# Antibody Fv variants against a PerC family transcriptional regulator

The target was a PerC family transcriptional regulator from Enterobacteriaceae: MSLVAEILEYIKTSPGSSAAAICDAFPQYPRPAVQRAAYRLYDAGYTTRSGEKNKFLYTFNESRIESDVKPLQETRHAKALITQAGELEQKGLYLRAATVWAEAFDASQSITEREQCLRRKRKCLTWGARAKSSERIYETSGRFVG

The starting Fv, numbered sequentially along its heavy (H:) and light (L:) chains, was: VH: QVQLQESGPGLVKPSETLSLTCTVSGFSISGYLWHWVRQAPGKGLEWLGVIASIGNTNYNTPFTSRLTISVDTSKNQFSLKLSSVTAADTAVYYCARGEGGSIDHWGQGTLVTVSS VL: EIVLTQSPDFQSVTPKEKVTITCRASQSVDNYLHWYQQKPDQSPKLLIKHASELESGIPSRFSGSGSGTDFTLTINSLEAEDAATYYCQQWYYRITTFGQGTKLEIK

In silico complex, binder last:
């Protein structure tokens, strides 16, 4: 079970837990890692939080509002962006694909997946520059994509 | 009114297992961290390890092969077993409660001597 | 492993004076640095948590400051009962560690 899933199960049985209390339940992990995971659950809408800055309490969100919920598995969002970027590549829209690869990088929490997004972004920028260079050769009205 | 009391043998022979129990009273064991810390005579504090009430543990590196910490929530107790002891394990052993990374309640300590 | 180095190891001090004790971490521990007092033949007692938060019941003459690697415990207007050994403790990473201690005696 992932750290994120373990924390969510803990919050279900211990509602109103602070980040510090969650860290105390998982002493085998560095405190920053647990704090980051607890925040990710809240940011994704699986928990709500109350209280004041630096003393937030997390509670399982049983009445999620769909428009405010982010996937618990950031990989689903990042994977959707990866798929979109791949579709743009297949259409030859390399500069647009590079933009979507950057968004996928920002959405990904996996080191391996982030590295993939960066590699594809760089490749798309290279291919986009080649396509732009080809258009320059046939320039008739000063159109230059740079 | 949180009180922690260490109990167990004060004398342990070399190569045997040191076994201590901490009884927590006036407070529930759940939701906190439960530490074992020791202090050799005239020396500083040495952290041994910790257990969360849900059973998750973390042991100091030198002790990972010899140390077991366990919790019994029905008895409001947690315990220490340190195997293959030597004279270097002679110390005052403290049980303690932790919260938020600090250790806010300490037992009175019990001296354990490792000697033939 | 994070090494905490306290200074000084020992200090003989006059009552009513200001005392400072330092703790230096071998790498950043953010504000996850705590201070303890241990009187002879007694258990340690938490004074300051998270570098600067005074624990309930601790006299206001105690204060803490610092973040990252350099931390200070201050006793304003030392009292006779403050003669003790003081320890810093960090728990930012997986393993918690203590400093070697600073012993204060009254002149």
């Amino acid at each position: 079970m992932s750290l994120v899933a373990e924390i969510l199960e803990y919050i279900k049985t211990s509602p109103g837990s602070s980040a510090a209390a969650i860290c105390d339940a998982f002493p085998q992990y560095p405190r920053p890692a647990v704090q980051r995971a607890a925040y990710r659950l809240y940011d994704a809408g699986y928990t709500t939080r109350s209280g004041e800055k630096n003393k937030f309490l997390y509670t399982f969100n049983e009445s999620r509002i769909e428009s405010d919920v982010k996937p618990l598995q950031e990989t689903r969002h990042a994977k959707a962006l990866i798929t979109q970027a791949g579709e743009l590549e297949q259409k030859g829209l390399y500069l647009r694909a590079a933009t979507v690869w950057a968004e996928a990088f920002d959405a990904s929490q996996s080191i391996t997946e982030r590295e993939q997004c960066l590699r594809r972004k760089r490749k798309c920028l290279t291919w986009g520059a080649r396509a732009k260079s080809s258009e320059r050769i046939y320039e008739t009205s000063g159109r230059f994509v740079g | 009114q949180v009180q922690l009391q260490e109990s167990g043998p004060g004398l342990v022979k070399p190569s045997e297992t040191l076994s201590l129990t901490c009884t927590v009273s006036g407070f529930s064991i759940s939701g906190y961290l439960w530490h074992w810390v020791r202090q050799a005579p005239g020396k500083g504090l040495e952290w041994l390890g910790v257990i969360a009430s849900i059973g998750n543990t973390n042991y100091n590196t030198p002790f990972t092969s010899r140390l077991t910490i366990s919790v019994d929530t029905s008895k409001n107790q947690f315990s220490l077993k340190l195997s293959s002891v030597t004279a270097a394990d002679t110390a005052v052993y403290y049980c303690a409660r932790g919260e938020g990374g600090s250790i806010d309640h300490w037992g009175q300590g019990t001296l354990v001597t490792v000697s033939s | 492993e994070i090494v905490l180095t306290q200074s000084p190891d020992f200090q003989s001090v006059t009552p009513k004076e200001k005392v400072t004790i330092t703790c230096r971490a071998s790498q950043s521990v953010d504000n996850y640095l705590h201070w303890y007092q241990q009187k002879p033949d007694q258990s340690p007692k938490l004074l300051i948590k998270h570098a600067s938060e005074l624990e309930s019941g601790i006299p206001s003459r105690f204060s803490g400051s610092g973040s990252g690697t350099d931390f200070t415990l201050t006793i304003n207007s030392l009292e006779a009962e403050d003669a003790a050994t003081y320890y810093c403790q960090q728990w930012y990473y997986r393993i918690t560690t203590f400093g070697q201690g600073t012993k204060l005696e009254i002149k």

All structures and outcomes here were predicted rather than measured, and real binding may differ.

## Trial 1: H:L33Y and H:N58T

H:L33, in CDR-H1, lay against target residues D24 and P27 (target residues carry no prefix). H:N58, in CDR-H2, hydrogen-bonded to the P27 backbone and touched P27 and Q28. The binder bearing H:L33Y and H:N58T was predicted to fall far short of the starting design, which remained the current lead. It could not be placed reliably; crowding by tyrosine or loss of the asparagine's bond might have been responsible.

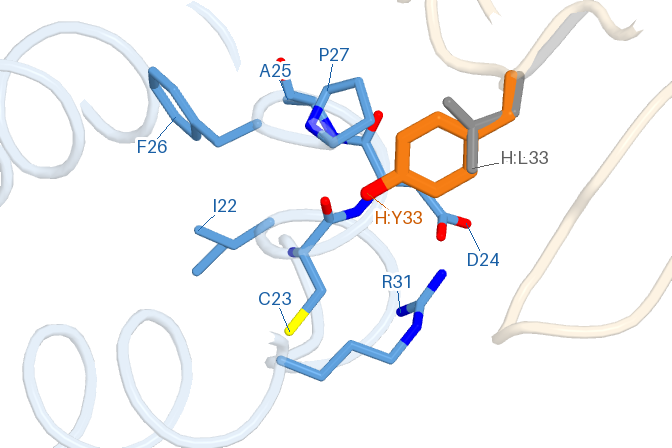
H:L33Y overlaid on the earlier pose, with the old side chain gray, the new one orange and target residues, including D24 and P27, blue. Each close-up shows one of several predicted models, with close polar atoms joined by dashes; the text follows the consensus of the predictions, so the two can differ.

## Trial 2: L:R94S

L:R94, in CDR-L3, rested on Q28 in a target loop. In the L:R94S variant, predicted recognition of the target was better, and it became the current lead. Serine contacted P30 instead. A small, neutral residue probably suited this proline-containing loop better than a long, charged one.

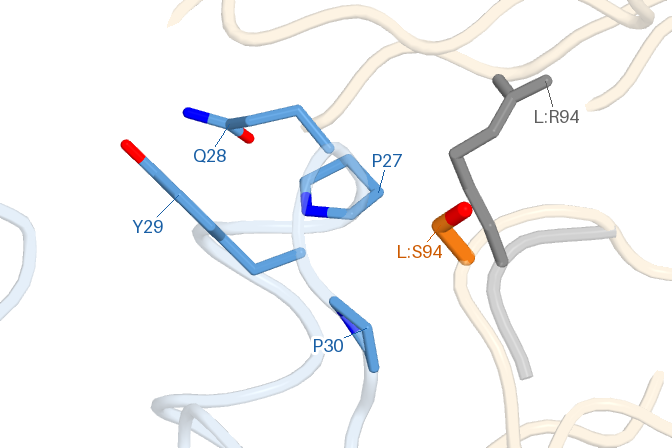
L:R94S beside target residues P27 through P30.

## Trial 3: H:I54L and L:W91Q

H:I54, in CDR-H2, touched Y10, while L:W91, in CDR-L3, lay on P27. The variant with H:I54L and L:W91Q was modelled as an improved binder, and both mutations were carried forward. Leucine still met Y10, and glutamine hydrogen-bonded to R31 through its own backbone and side chain, although L:S94 lost its packing against P30. Polar partners for R31 plausibly helped, but neither mutation was tested alone.

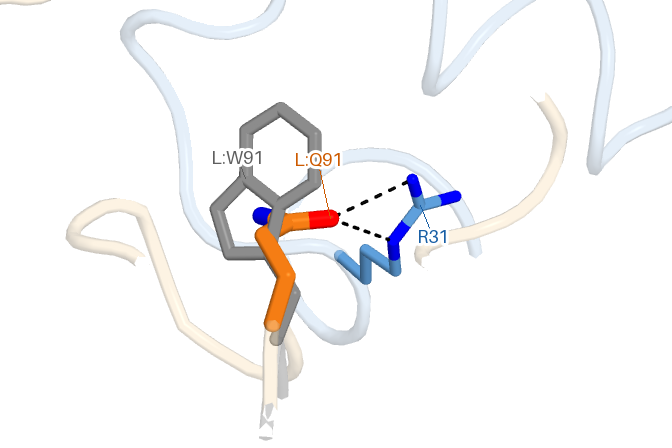
L:W91Q near target R31, with the old binder overlaid on the new pose.

## Trial 4: H:L33A and H:L54I

H:L33 still contacted D24 and P27, and H:L54 sat against Y10. Carrying H:L33A and the reversion H:L54I, the Fv was predicted to bind more strongly than the current lead, and replaced it. Alanine kept only the D24 contact, while isoleucine reached A25 as well as Y10. Less bulk beside D24, a better fit of the β-branched isoleucine, or both could have contributed.

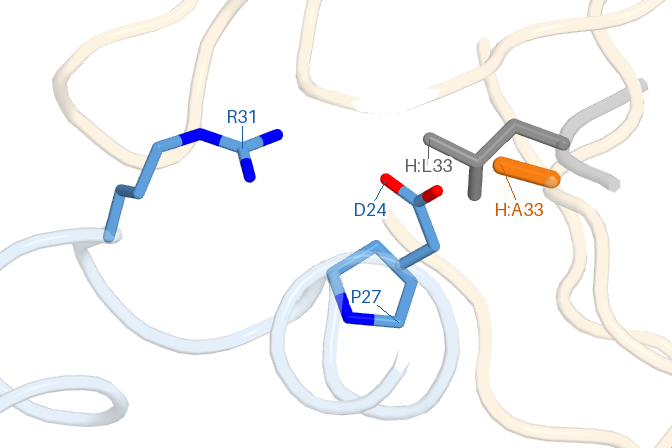
H:L33A with target residues D24, P27 and R31.

## Trial 5: H:G101Y

H:G101, in CDR-H3, only grazed D24 and R31. The H:G101Y variant was expected to bind far less avidly than the current lead. Tyrosine packed against A20, R31 and Q35 and hydrogen-bonded to Q35, and L:S94 picked up Y29, but the backbone bond from L:Q91 to R31 disappeared. The added contacts apparently could not make up for disturbing the arrangement around R31.

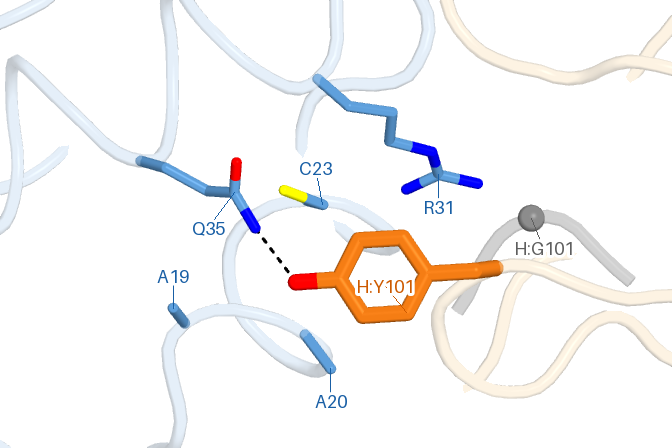
H:G101Y near target A20, R31 and Q35, with the old binder overlaid on the new pose.

## Trial 6: H:G100F

The neighbouring H:G100 used its backbone to hydrogen-bond to D24. The prediction flagged H:G100F as much looser than the current lead. No dependable pose emerged, so I could only suspect that the loop accommodated an aromatic ring poorly here.

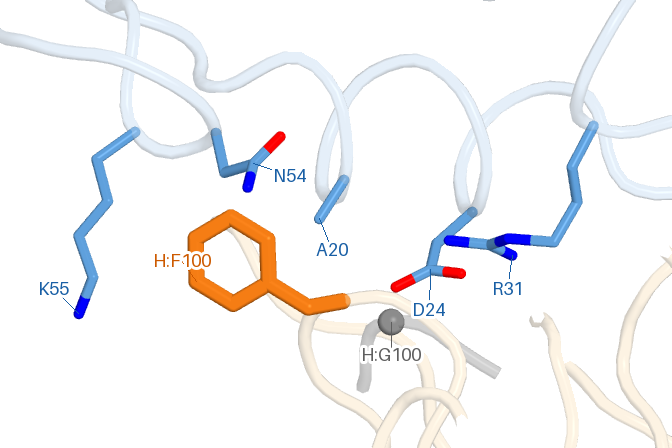
H:G100F with target residues including A20, D24 and R31.

## Trial 7: H:G100L

H:G100L put an aliphatic side chain on the same D24-binding glycine. The binder bearing it was computed to underperform the current lead by a wide margin. The backbone bond survived and leucine added packing against A20 and A21, so the contacts did not explain the drop. Together with H:G100F, it suggested that CDR-H3 needed glycine's small size or conformational freedom.

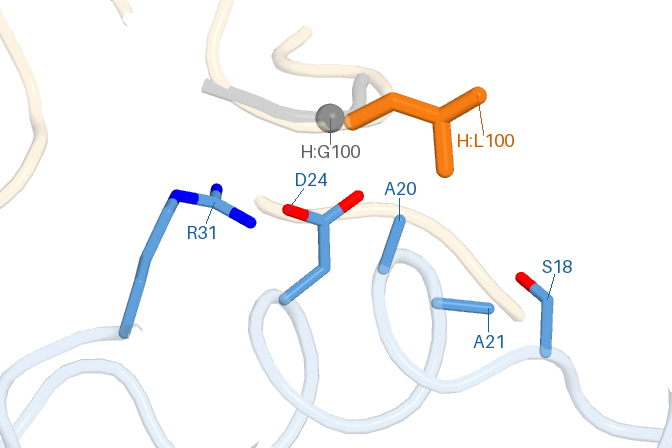
H:G100L near target A20, A21 and D24, with the old binder overlaid on the new pose.

## Trial 8: L:Y32L and L:S94I

L:Y32, in CDR-L1, leaned on R31 and hydrogen-bonded to Q35; L:S94 merely skimmed P27 through P30. With L:Y32L and L:S94I, modelled recognition was much poorer than in the current lead. Leucine kept the R31 contact but lacked a hydroxyl for Q35, and isoleucine met Y29 and P30. The hydrogen bonds from L:Q91 and L:Y92 to R31 vanished, a likely cost that either mutation could have caused.

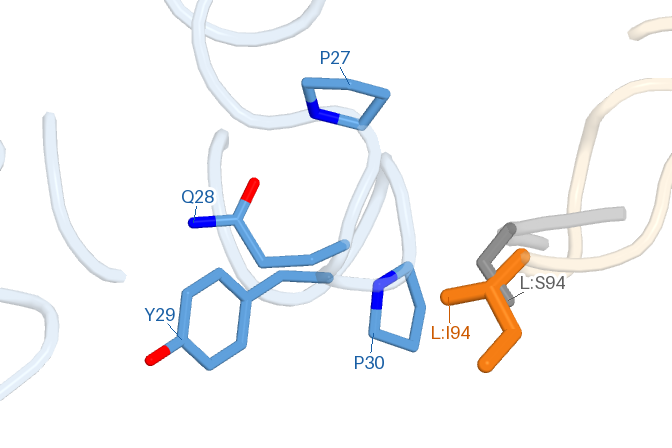
L:S94I beside target residues P27 through P30.

## Trial 9: H:N58H and H:G101D

H:N58 bonded to the P27 backbone and touched Q28, whereas H:G101 hardly reached D24 and R31. The variant with H:N58H and H:G101D behaved in the prediction as a severely compromised binder relative to the current lead. Histidine touched P27 without the bond, and aspartate only brushed R31, forming no evident salt bridge. The pose shifted: H:A52 traded A25 for D24, H:I54 traded Y10 for A21 and D24, and H:V50 left P27. Either mutation may have unseated CDR-H2.

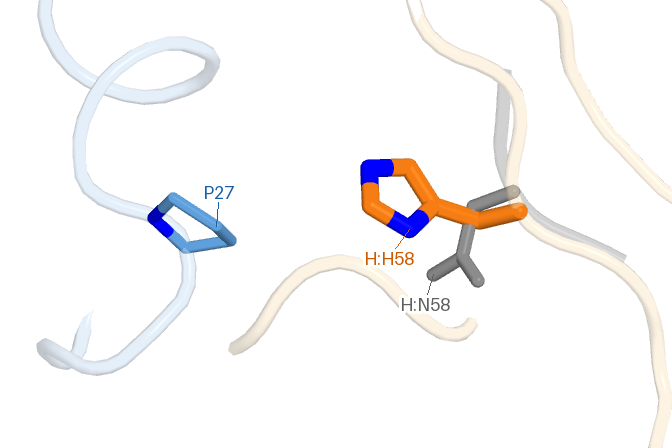
H:N58H near target P27, with the old binder overlaid on the new pose.

## Trial 10: H:N58Y

This trial changed only H:N58, whose amide held the P27 backbone beside Q28. Carrying H:N58Y, the Fv was predicted to be a far weaker binder than the current lead. Its placement was uncertain, but a large ring probably could not reproduce the short amide's hydrogen-bond geometry.

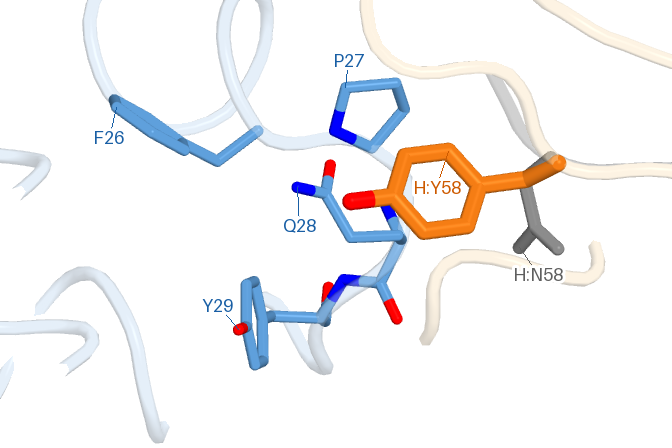
H:N58Y overlaid on the earlier pose, beside target residues F26 through Y29.

## Trial 11: H:A52N and H:I54L

In CDR-H2, H:A52 sat against A25, and H:I54 against Y10 and A25. The variant combining H:A52N and H:I54L was expected to bind much less avidly than the current lead. Asparagine made only glancing contact with D24, as did leucine with Y10. A larger, polar residue may have pried this nonpolar patch apart, though leucine, present in an earlier lead, could also have contributed.

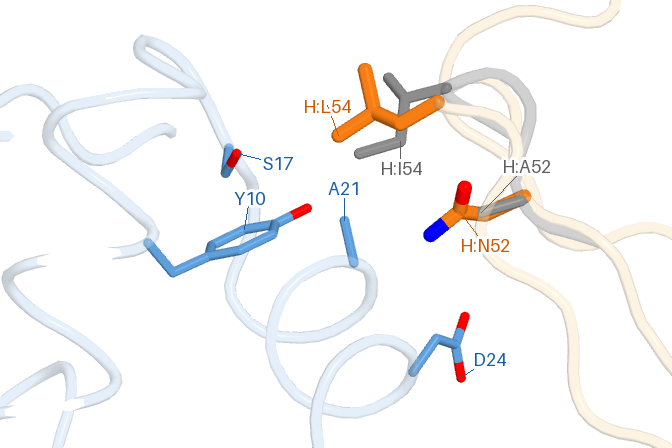
H:A52N and H:I54L near target Y10 and D24, with the old binder overlaid on the new pose.

## Trial 12: H:N56W and L:Y32E

H:N56, in CDR-H2, hydrogen-bonded to the A25 backbone and touched P27 and Q28; L:Y32 engaged R31 and Q35. Together, H:N56W and L:Y32E were flagged as far looser in predicted binding than the current lead. Tryptophan lay along F26, P27 and Q28 without the bond, glutamate found no stable partner, and L:Q91 lost its bonds to R31. Lost hydrogen bonding on either chain could have accounted for this.

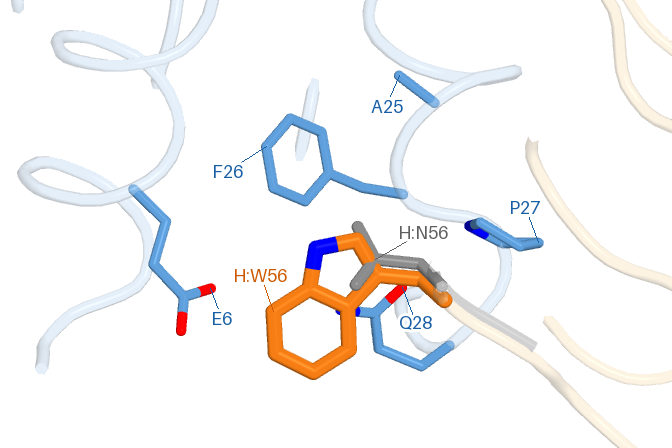
H:N56W with target residues including A25 through Q28.

## Trial 13: H:N58W and H:E99Y

H:N58 engaged P27 and Q28, while H:E99, in CDR-H3, scarcely contacted D24. The binder bearing H:N58W and H:E99Y was predicted to perform far below the current lead. There was no trustworthy pose to inspect. The result fitted a need for asparagine at H:58 but left the effect of H:E99Y unresolved.

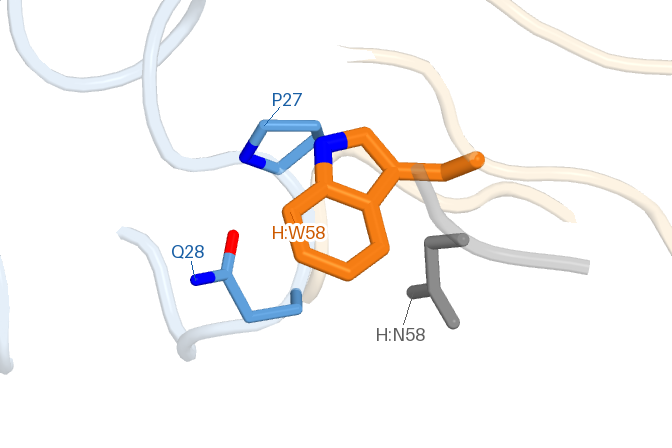
H:N58W beside target P27 and Q28.

## Trial 14: L:Y32R

Here L:Y32, which lay on R31 and bonded to Q35, was changed alone. In the L:Y32R variant, computed recognition was far poorer than in the current lead. Arginine still bonded to Q35 but rested on P32 instead of R31, and L:Q91 lost its bonds to R31. That loss accompanied every replacement of L:Y32, suggesting that the ring positioned R31 for CDR-L3.

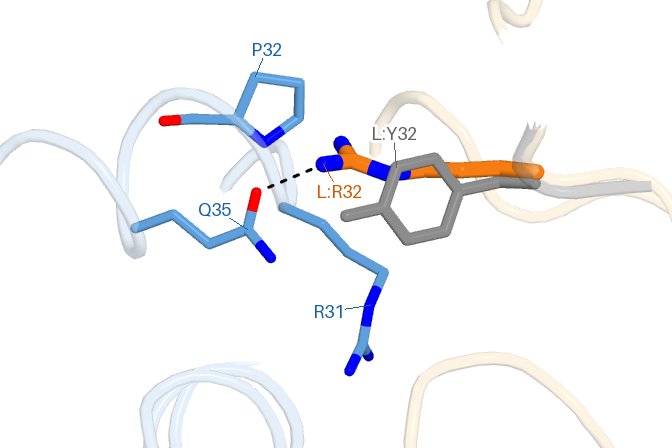
L:Y32R near target R31, P32 and Q35, with the old binder overlaid on the new pose.

## The design with H:L33A, L:W91Q and L:R94S

The lead from trial 4 ranked best overall, far above the start, and its interface was predicted with confidence. Its sequence was: VH: QVQLQESGPGLVKPSETLSLTCTVSGFSISGYAWHWVRQAPGKGLEWLGVIASIGNTNYNTPFTSRLTISVDTSKNQFSLKLSSVTAADTAVYYCARGEGGSIDHWGQGTLVTVSS VL: EIVLTQSPDFQSVTPKEKVTITCRASQSVDNYLHWYQQKPDQSPKLLIKHASELESGIPSRFSGSGSGTDFTLTINSLEAEDAATYYCQQQYYSITTFGQGTKLEIK

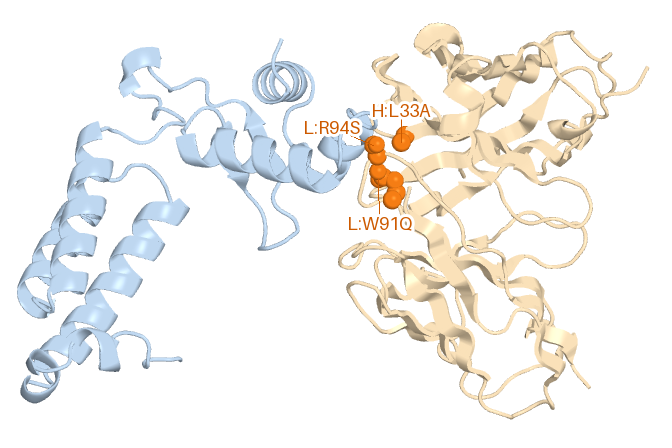
The final complex, with the target pale blue, the binder pale orange and the side chains of H:L33A, L:W91Q and L:R94S as orange spheres.

## What the predictions favored

The predictions favored hydrogen bonding to the target's F26–P30 loop and its flanking helices. On the heavy chain, this meant the short amides of H:N56 and H:N58 at the A25 and P27 backbones, and the H:G100 backbone at D24. Compact nonpolar residues, H:A33, H:V50, H:A52 and H:I54, covered D24, P27, A25 and Y10.

On the light chain, the favored arrangement centred on R31, with the aromatic L:Y32 against it and the polar L:Q91 and the L:Y92 backbone bonding to it. L:Y92 and L:Y93 covered P32 and P30, and a small serine was preferred to arginine at L:94.

The clearest things to avoid, from single mutations, were bulk at H:G100 or H:G101, tyrosine at H:N58 and arginine at L:Y32. Preferences at H:33, H:52, H:54, H:56 and L:91 rested on paired mutations and were less certain. Extra packing did not rescue predicted binding in variants that gave up the lead's hydrogen bonds.